The target was a double-stranded RNA-binding domain of the Drosophila maternal effect protein Staufen: HMKEQLLYLSKLLDFEVNFSDYPKGNHNEFLTIVTLSTHPPQICHGVGKSSEESQNDAASNALKILSK

The starting binder was an antibody Fv: VH: QVQLVQSGAEVKKPGASVKVSCKASGYTFNVLFIHWVRQAPGQGLEWVGWIFLEEDYEFYAQKFRGRVTMTRDTSISTAYMELSRLRSDDTAVYYCARELHGPGLSKRVLDPWGRGTLVTVSS VL: QAVLTQPPSVSGAPGQRVTISCTGSSSNNGGGNSVHWYQQLPGTAPKLLIYENNKRPSGVPDRFSGSKSGTSASLAITGLQAEDEADYYCQSEDDDETTAVFGGGTQLTVL

I'll mark antibody residues HC or LC, for heavy or light chain, numbered sequentially along each; residues without that label belong to the target. Every structure and outcome here was computed, with nothing measured at the bench.

The site lay across the target's strands and adjoining loops. In the starting model, Tyr22 was surrounded by HC Phe33, HC Trp50, HC Glu99, HC Lys107 and HC Arg108. The first two heavy-chain loops covered a hydrophobic patch of target Leu31, Ile33 and Ile43, while the light chain met Pro23. Each mutant was made from, and compared with, the best design up to that point, which I'll call the parent.

The first mutant combined HC Phe33 to Val, HC Phe52 to Thr, HC Tyr57 to Leu and HC Lys107 to Met, and the modeled complex suggested looser binding than the parent's. Both phenylalanines had rested on target Leu31 and Ile33, which their smaller replacements largely left, and HC Met107 lost the lysine's hold on Ser20, Asp21 and Tyr22. Reduced coverage of the strands was a plausible cause, though no single mutation could be blamed. The parent stayed.

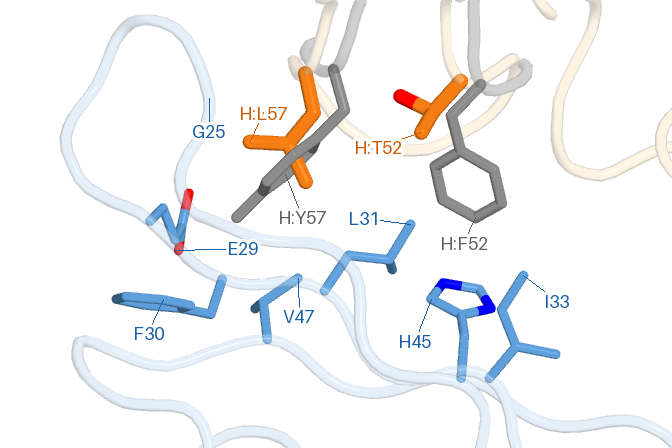
HC Tyr57 to Leu and HC Phe52 to Thr near target Leu31, Ile33 and His45, with old side chains gray, new ones orange and target residues blue. These views use one predicted model apiece and draw its polar contacts as dashes; a bond that most other predictions lack is treated as absent in the text.

For HC Gly104 to Arg, the computed outcome was flat for binding. The glycine had only grazed Asn18, whereas the arginine reached Glu16 and formed a salt bridge. Surface charge pairs often do little more than repay the cost of shedding water, which may have applied here. The mutation was set aside.

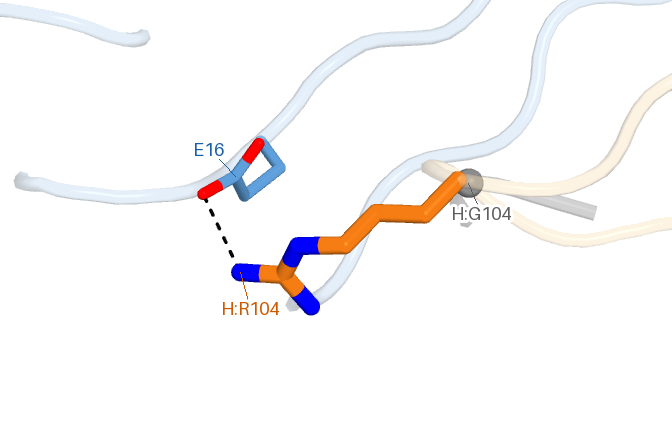
HC Gly104 to Arg beside target Glu16.

With LC Asn29 to Ile, the parent was predicted to be outperformed. Neither side chain, in the first light-chain loop, held a steady contact with the target. Elsewhere, HC Phe59 settled against Pro23 and HC Glu99 against Tyr22, while contacts with His45 and Asn26 were lost. The effect was presumably indirect, and this mutant became the parent.

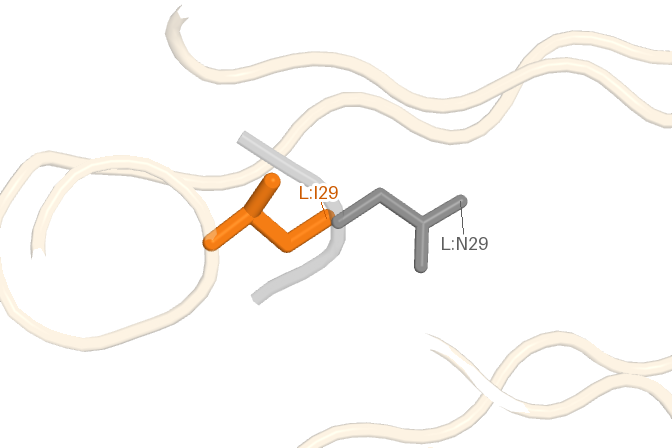
LC Asn29 to Ile, with no target residue near enough to draw.

Looking at HC Phe33 to Tyr, HC Trp50 to Ile, HC Tyr57 to Leu and HC Glu99 to Ile together, the predicted verdict was strongly unfavorable. All four original residues had touched Tyr22, with the glutamate hydrogen bonding to it. The mutant could not be placed on the target with confidence, so its contacts were unknown. Remodeling so much around Tyr22 may have been the trouble, and the parent was retained.

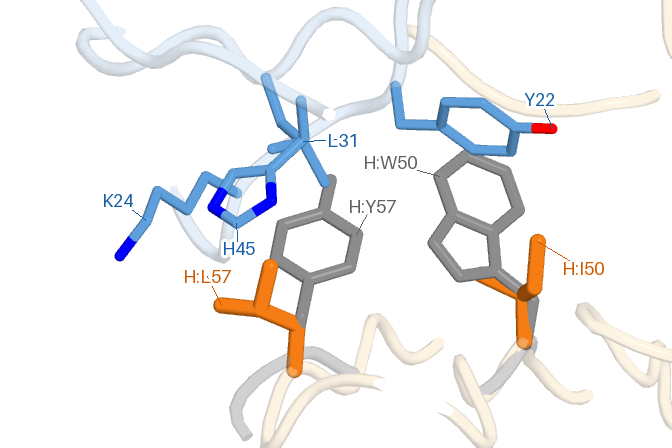
HC Tyr57 to Leu and HC Trp50 to Ile near target Tyr22, Lys24 and Leu31, with the old binder overlaid on the new pose.

Introducing LC Thr98 to Tyr gave no real shift in predicted binding. The new ring, in the third light-chain loop, lay against Pro23 as the threonine had, so the extra bulk found no new partner. The parent kept its threonine.

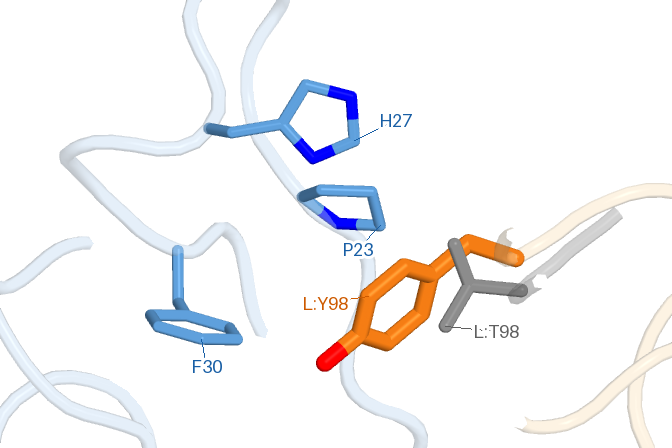
LC Thr98 to Tyr with target Pro23, His27 and Phe30.

The model suggested that HC Tyr57 to Phe, in the second heavy-chain loop, left binding about the same. Removing the hydroxyl cost a hydrogen bond to the Pro23 backbone, and the ring traded Tyr22, Pro23 and Gly25 for Lys24 and Val47 while staying on Leu31. Its neighbors gained backbone hydrogen bonds to Lys24 and Gly25, perhaps balancing the loss. The parent was unchanged.

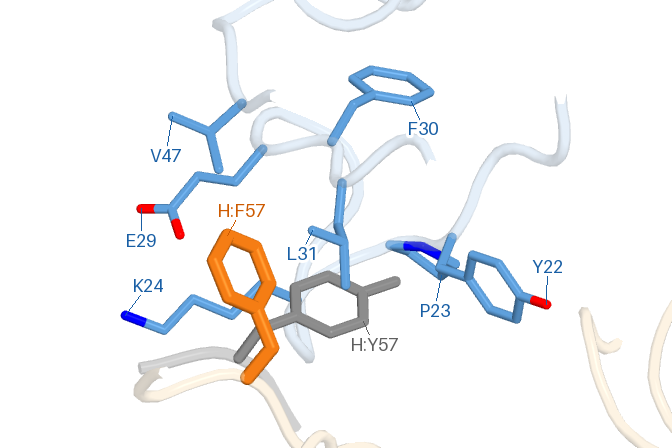
HC Tyr57 to Phe among target Pro23, Lys24, Leu31 and Val47.

For HC Leu32 to Ser, HC Tyr57 to Phe, HC Glu58 to Asp and HC Arg108 to Tyr, the computed outcome was strongly negative for binding. The antibody adopted a different pose. HC Glu58 had hydrogen bonded with Asn26 and His27, but the aspartate merely brushed Ile43. HC Tyr108 lost the arginine's contact with Tyr22, and HC Ser32 found no stable partner. Since HC Phe57 had been tolerated alone, suspicion fell on the other mutations or the combination, and the set was dropped.

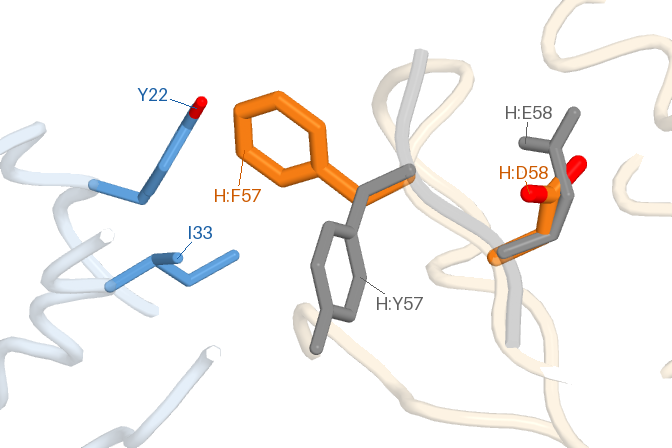
HC Tyr57 to Phe and HC Glu58 to Asp near target Tyr22 and Ile33, with the old binder overlaid on the new pose.

With HC Phe33 to Ile, HC Tyr57 to Phe, HC Gly104 to Arg and LC Thr98 to Tyr, the parent was predicted to be outperformed by a wide margin. HC Ile33 kept target Tyr22 and Ile33 but released Leu31. HC Phe57 gave up the hydrogen bond to Pro23 and nestled among Lys24, Glu29, Phe30, Leu31 and Val47. HC Arg104 formed its salt bridge with Glu16, and LC Tyr98 reached His27 as well as Pro23.

Notice that three of these mutations had been neutral singly, while HC Ile33 was never tested alone. The gain could have come from that isoleucine or from cooperation, perhaps with the smaller side chain letting HC Phe57 seat more fully. All four were carried forward in the new parent.

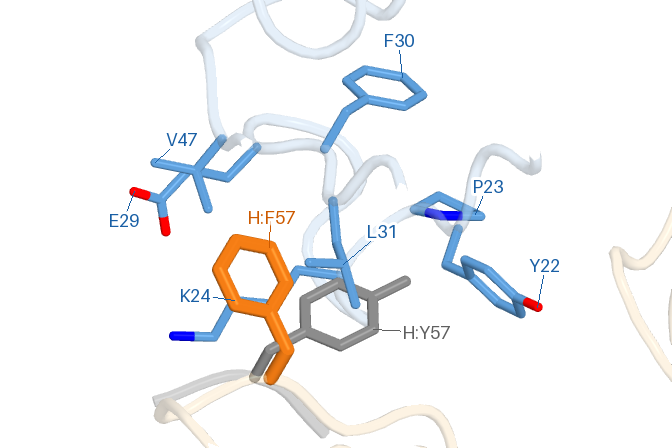
HC Tyr57 to Phe with target Lys24, Glu29, Phe30, Leu31 and Val47.

On HC Leu105 to His, in the third heavy-chain loop, the predicted verdict was neutral. The leucine's backbone had hydrogen bonded to Asn18, which the histidine scarcely reached, and HC Gly102 lost its bond there too. Those bonds apparently mattered little. The leucine stayed.

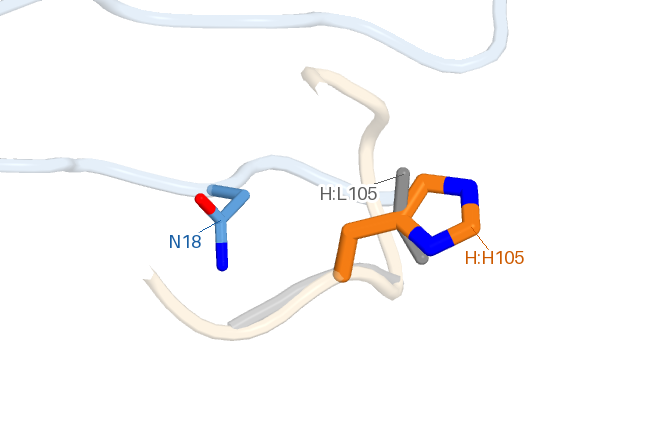
HC Leu105 to His beside target Asn18.

Introducing HC Trp50 to Leu brought a decline in predicted binding. The tryptophan had leaned against Tyr22, whereas the leucine made no lasting target contact, and the same loop lost its backbone bond with Gly25. Leucine was probably too small to fill the space beside Tyr22, and the parent stood.

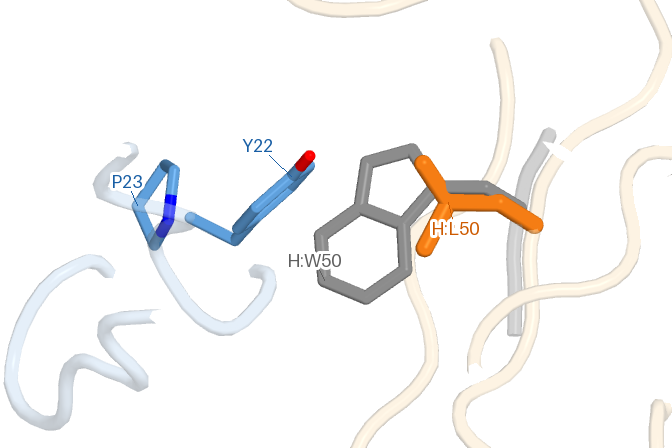
HC Trp50 to Leu with target Tyr22 and Pro23.

The modeled complex suggested that LC Asn53 to Asp did not appreciably change binding. This position in the second light-chain loop had no steady target contact before or after, so the added charge presumably had little to act on. It was not kept.

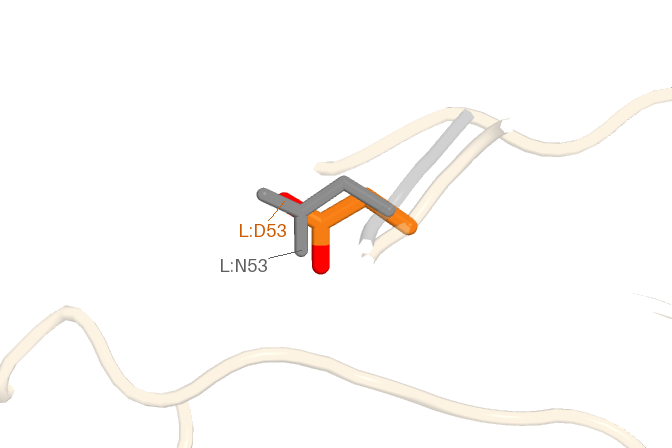
LC Asn53 to Asp, with no target residue close enough to show.

For HC Glu99 to Asp, the computed outcome was negative for binding. Both acids lay against Tyr22 and hydrogen bonded to it, so those contacts did not explain the difference. The shorter side chain may have made the bond with poorer geometry. The glutamate remained.

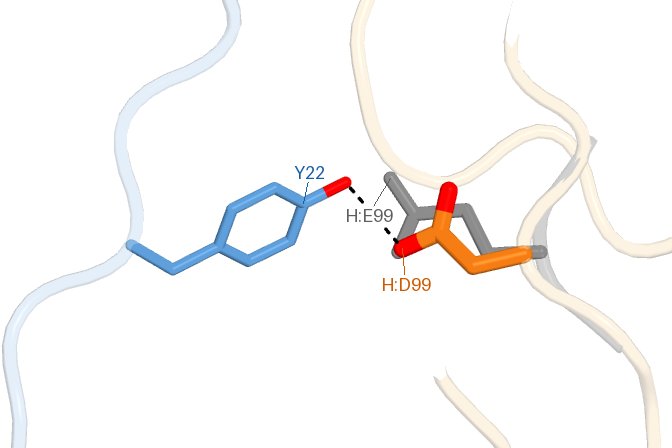
HC Glu99 to Asp beside target Tyr22.

With HC Trp50 to Tyr, the parent was expected to remain the better binder. The tyrosine still touched Tyr22 and added a hydrogen bond to the Pro23 backbone, but HC Lys107 let go of Asp21 and Tyr22. Taken with the leucine result, this suggested that the site preferred tryptophan's broad ring system, even over a smaller aromatic offering a hydrogen bond.

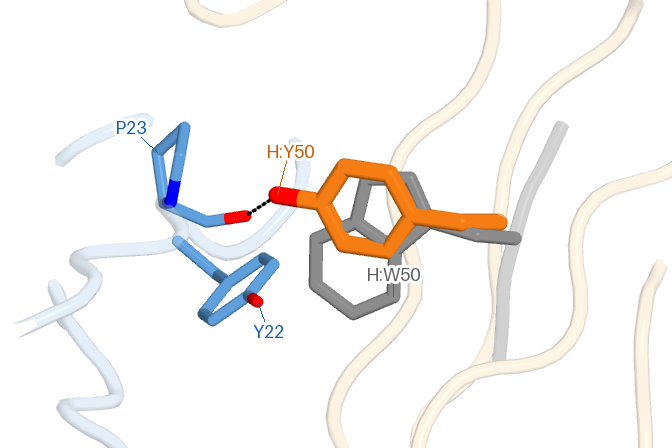
HC Trp50 to Tyr with target Tyr22 and Pro23.

Looking at LC Lys55 to Glu, the predicted verdict was slightly favorable. Neither residue, in the second light-chain loop, engaged the target, and no contact was gained elsewhere. The charge reversal may have acted at a distance, but the contacts offered no explanation. This mutant became the parent.

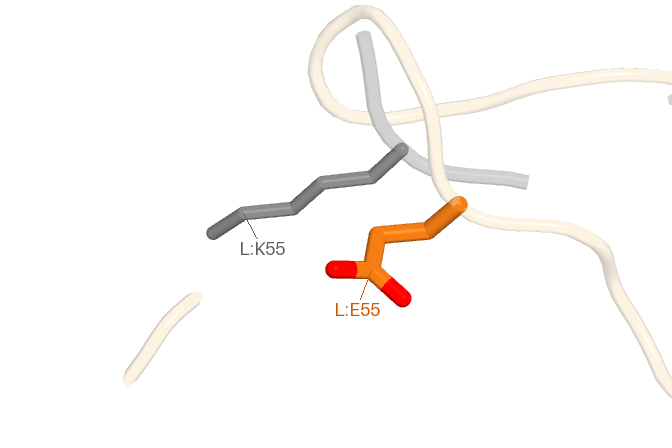
LC Lys55 to Glu, with no target residue within drawing range.

Introducing HC Pro103 to Asn lowered predicted binding. The asparagine kept the proline's contacts with Glu16 and Ser37 and added a hydrogen bond to Thr35. However, HC Gly102 lost its own backbone bond to Thr35, and HC Arg104 no longer lay snugly against Glu16. Proline's rigidity had probably helped position both neighbors, and it was retained.

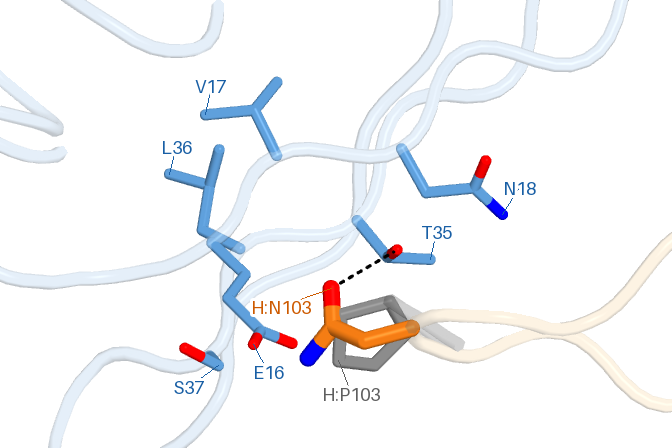
HC Pro103 to Asn among target Glu16, Asn18, Thr35 and Ser37.

The model suggested that HC Glu99 to Trp loosened binding greatly. The tryptophan touched Tyr22 without the glutamate's hydrogen bond, and contacts from HC Asp56, HC His101 and HC Arg104 slipped as well. Because aspartate had kept that bond and still fallen short, the position seemed to need both a hydrogen bond acceptor and a suitable length. The parent stayed.

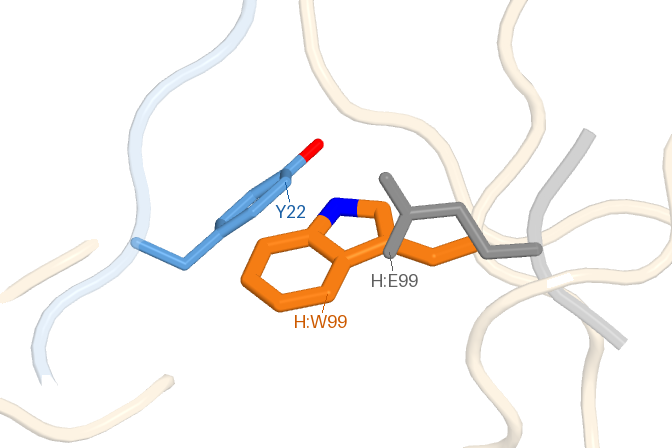
HC Glu99 to Trp beside target Tyr22.

For HC Glu55 to Leu, HC Glu58 to His, HC Phe59 to Asp and HC Leu105 to Lys, the computed outcome was negative for binding. HC Leu55 could not keep the hydrogen bond to His45, and HC Asp59 bonded to His27 but lost the ring's contact with Pro23. HC His58 preserved the backbone pairing with Gly25, while HC Lys105 only skimmed Asn18. The losses at His45 and Pro23 were plausible causes, though neither was isolated, and the set was not kept.

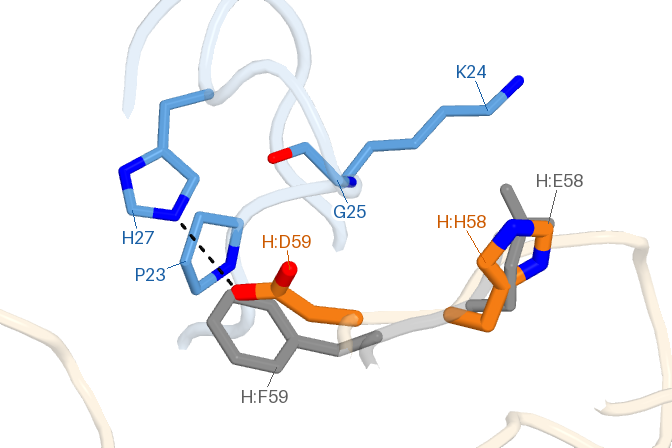
HC Phe59 to Asp and HC Glu58 to His with target Pro23, Lys24, Gly25 and His27.

The best design overall therefore carried HC Phe33 to Ile, HC Tyr57 to Phe, HC Gly104 to Arg, LC Asn29 to Ile, LC Lys55 to Glu and LC Thr98 to Tyr. Its interface was modeled with confidence, and it was predicted to bind far better than the start.

Here is its sequence: VH: QVQLVQSGAEVKKPGASVKVSCKASGYTFNVLIIHWVRQAPGQGLEWVGWIFLEEDFEFYAQKFRGRVTMTRDTSISTAYMELSRLRSDDTAVYYCARELHGPRLSKRVLDPWGRGTLVTVSS VL: QAVLTQPPSVSGAPGQRVTISCTGSSSNIGGGNSVHWYQQLPGTAPKLLIYENNERPSGVPDRFSGSKSGTSASLAITGLQAEDEADYYCQSEDDDEYTAVFGGGTQLTVL

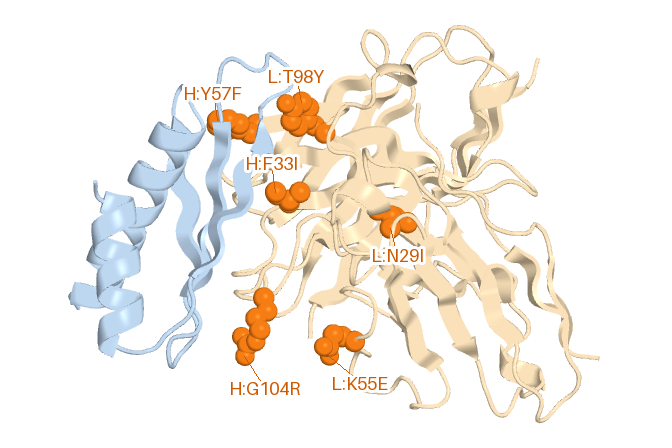
The whole final complex, with the target pale blue, the binder pale orange and side chains that differ from the start as orange spheres.

So what did this target want from a binder? Most clearly, the predictions favored a close fit around Tyr22, with a broad aromatic at HC Trp50 and a hydrogen bond acceptor with the reach of HC Glu99. They favored hydrophobic cover over target Leu31, Ile33 and Val47, supplied by HC Ile33, HC Phe52 and HC Phe57. At the edges, the preferred design had a rigid HC Pro103, a positive HC Arg104 facing Glu16, HC Glu55 bonded to His45, and the rings of HC Phe59 and LC Tyr98 against Pro23 and His27. HC Ile33, HC Phe57, HC Arg104 and LC Tyr98 earned their places only as a group, while LC Ile29 and, slightly, LC Glu55 helped without steady target contact.

The predictions argued against shrinking HC Trp50, shortening HC Glu99 or making it bulky, giving up the rigidity of HC Pro103, and stripping several aromatic contacts at once. An added hydrogen bond or salt bridge was not enough by itself, and the favored designs were those that kept Tyr22 enclosed and the neighboring hydrophobic patch covered.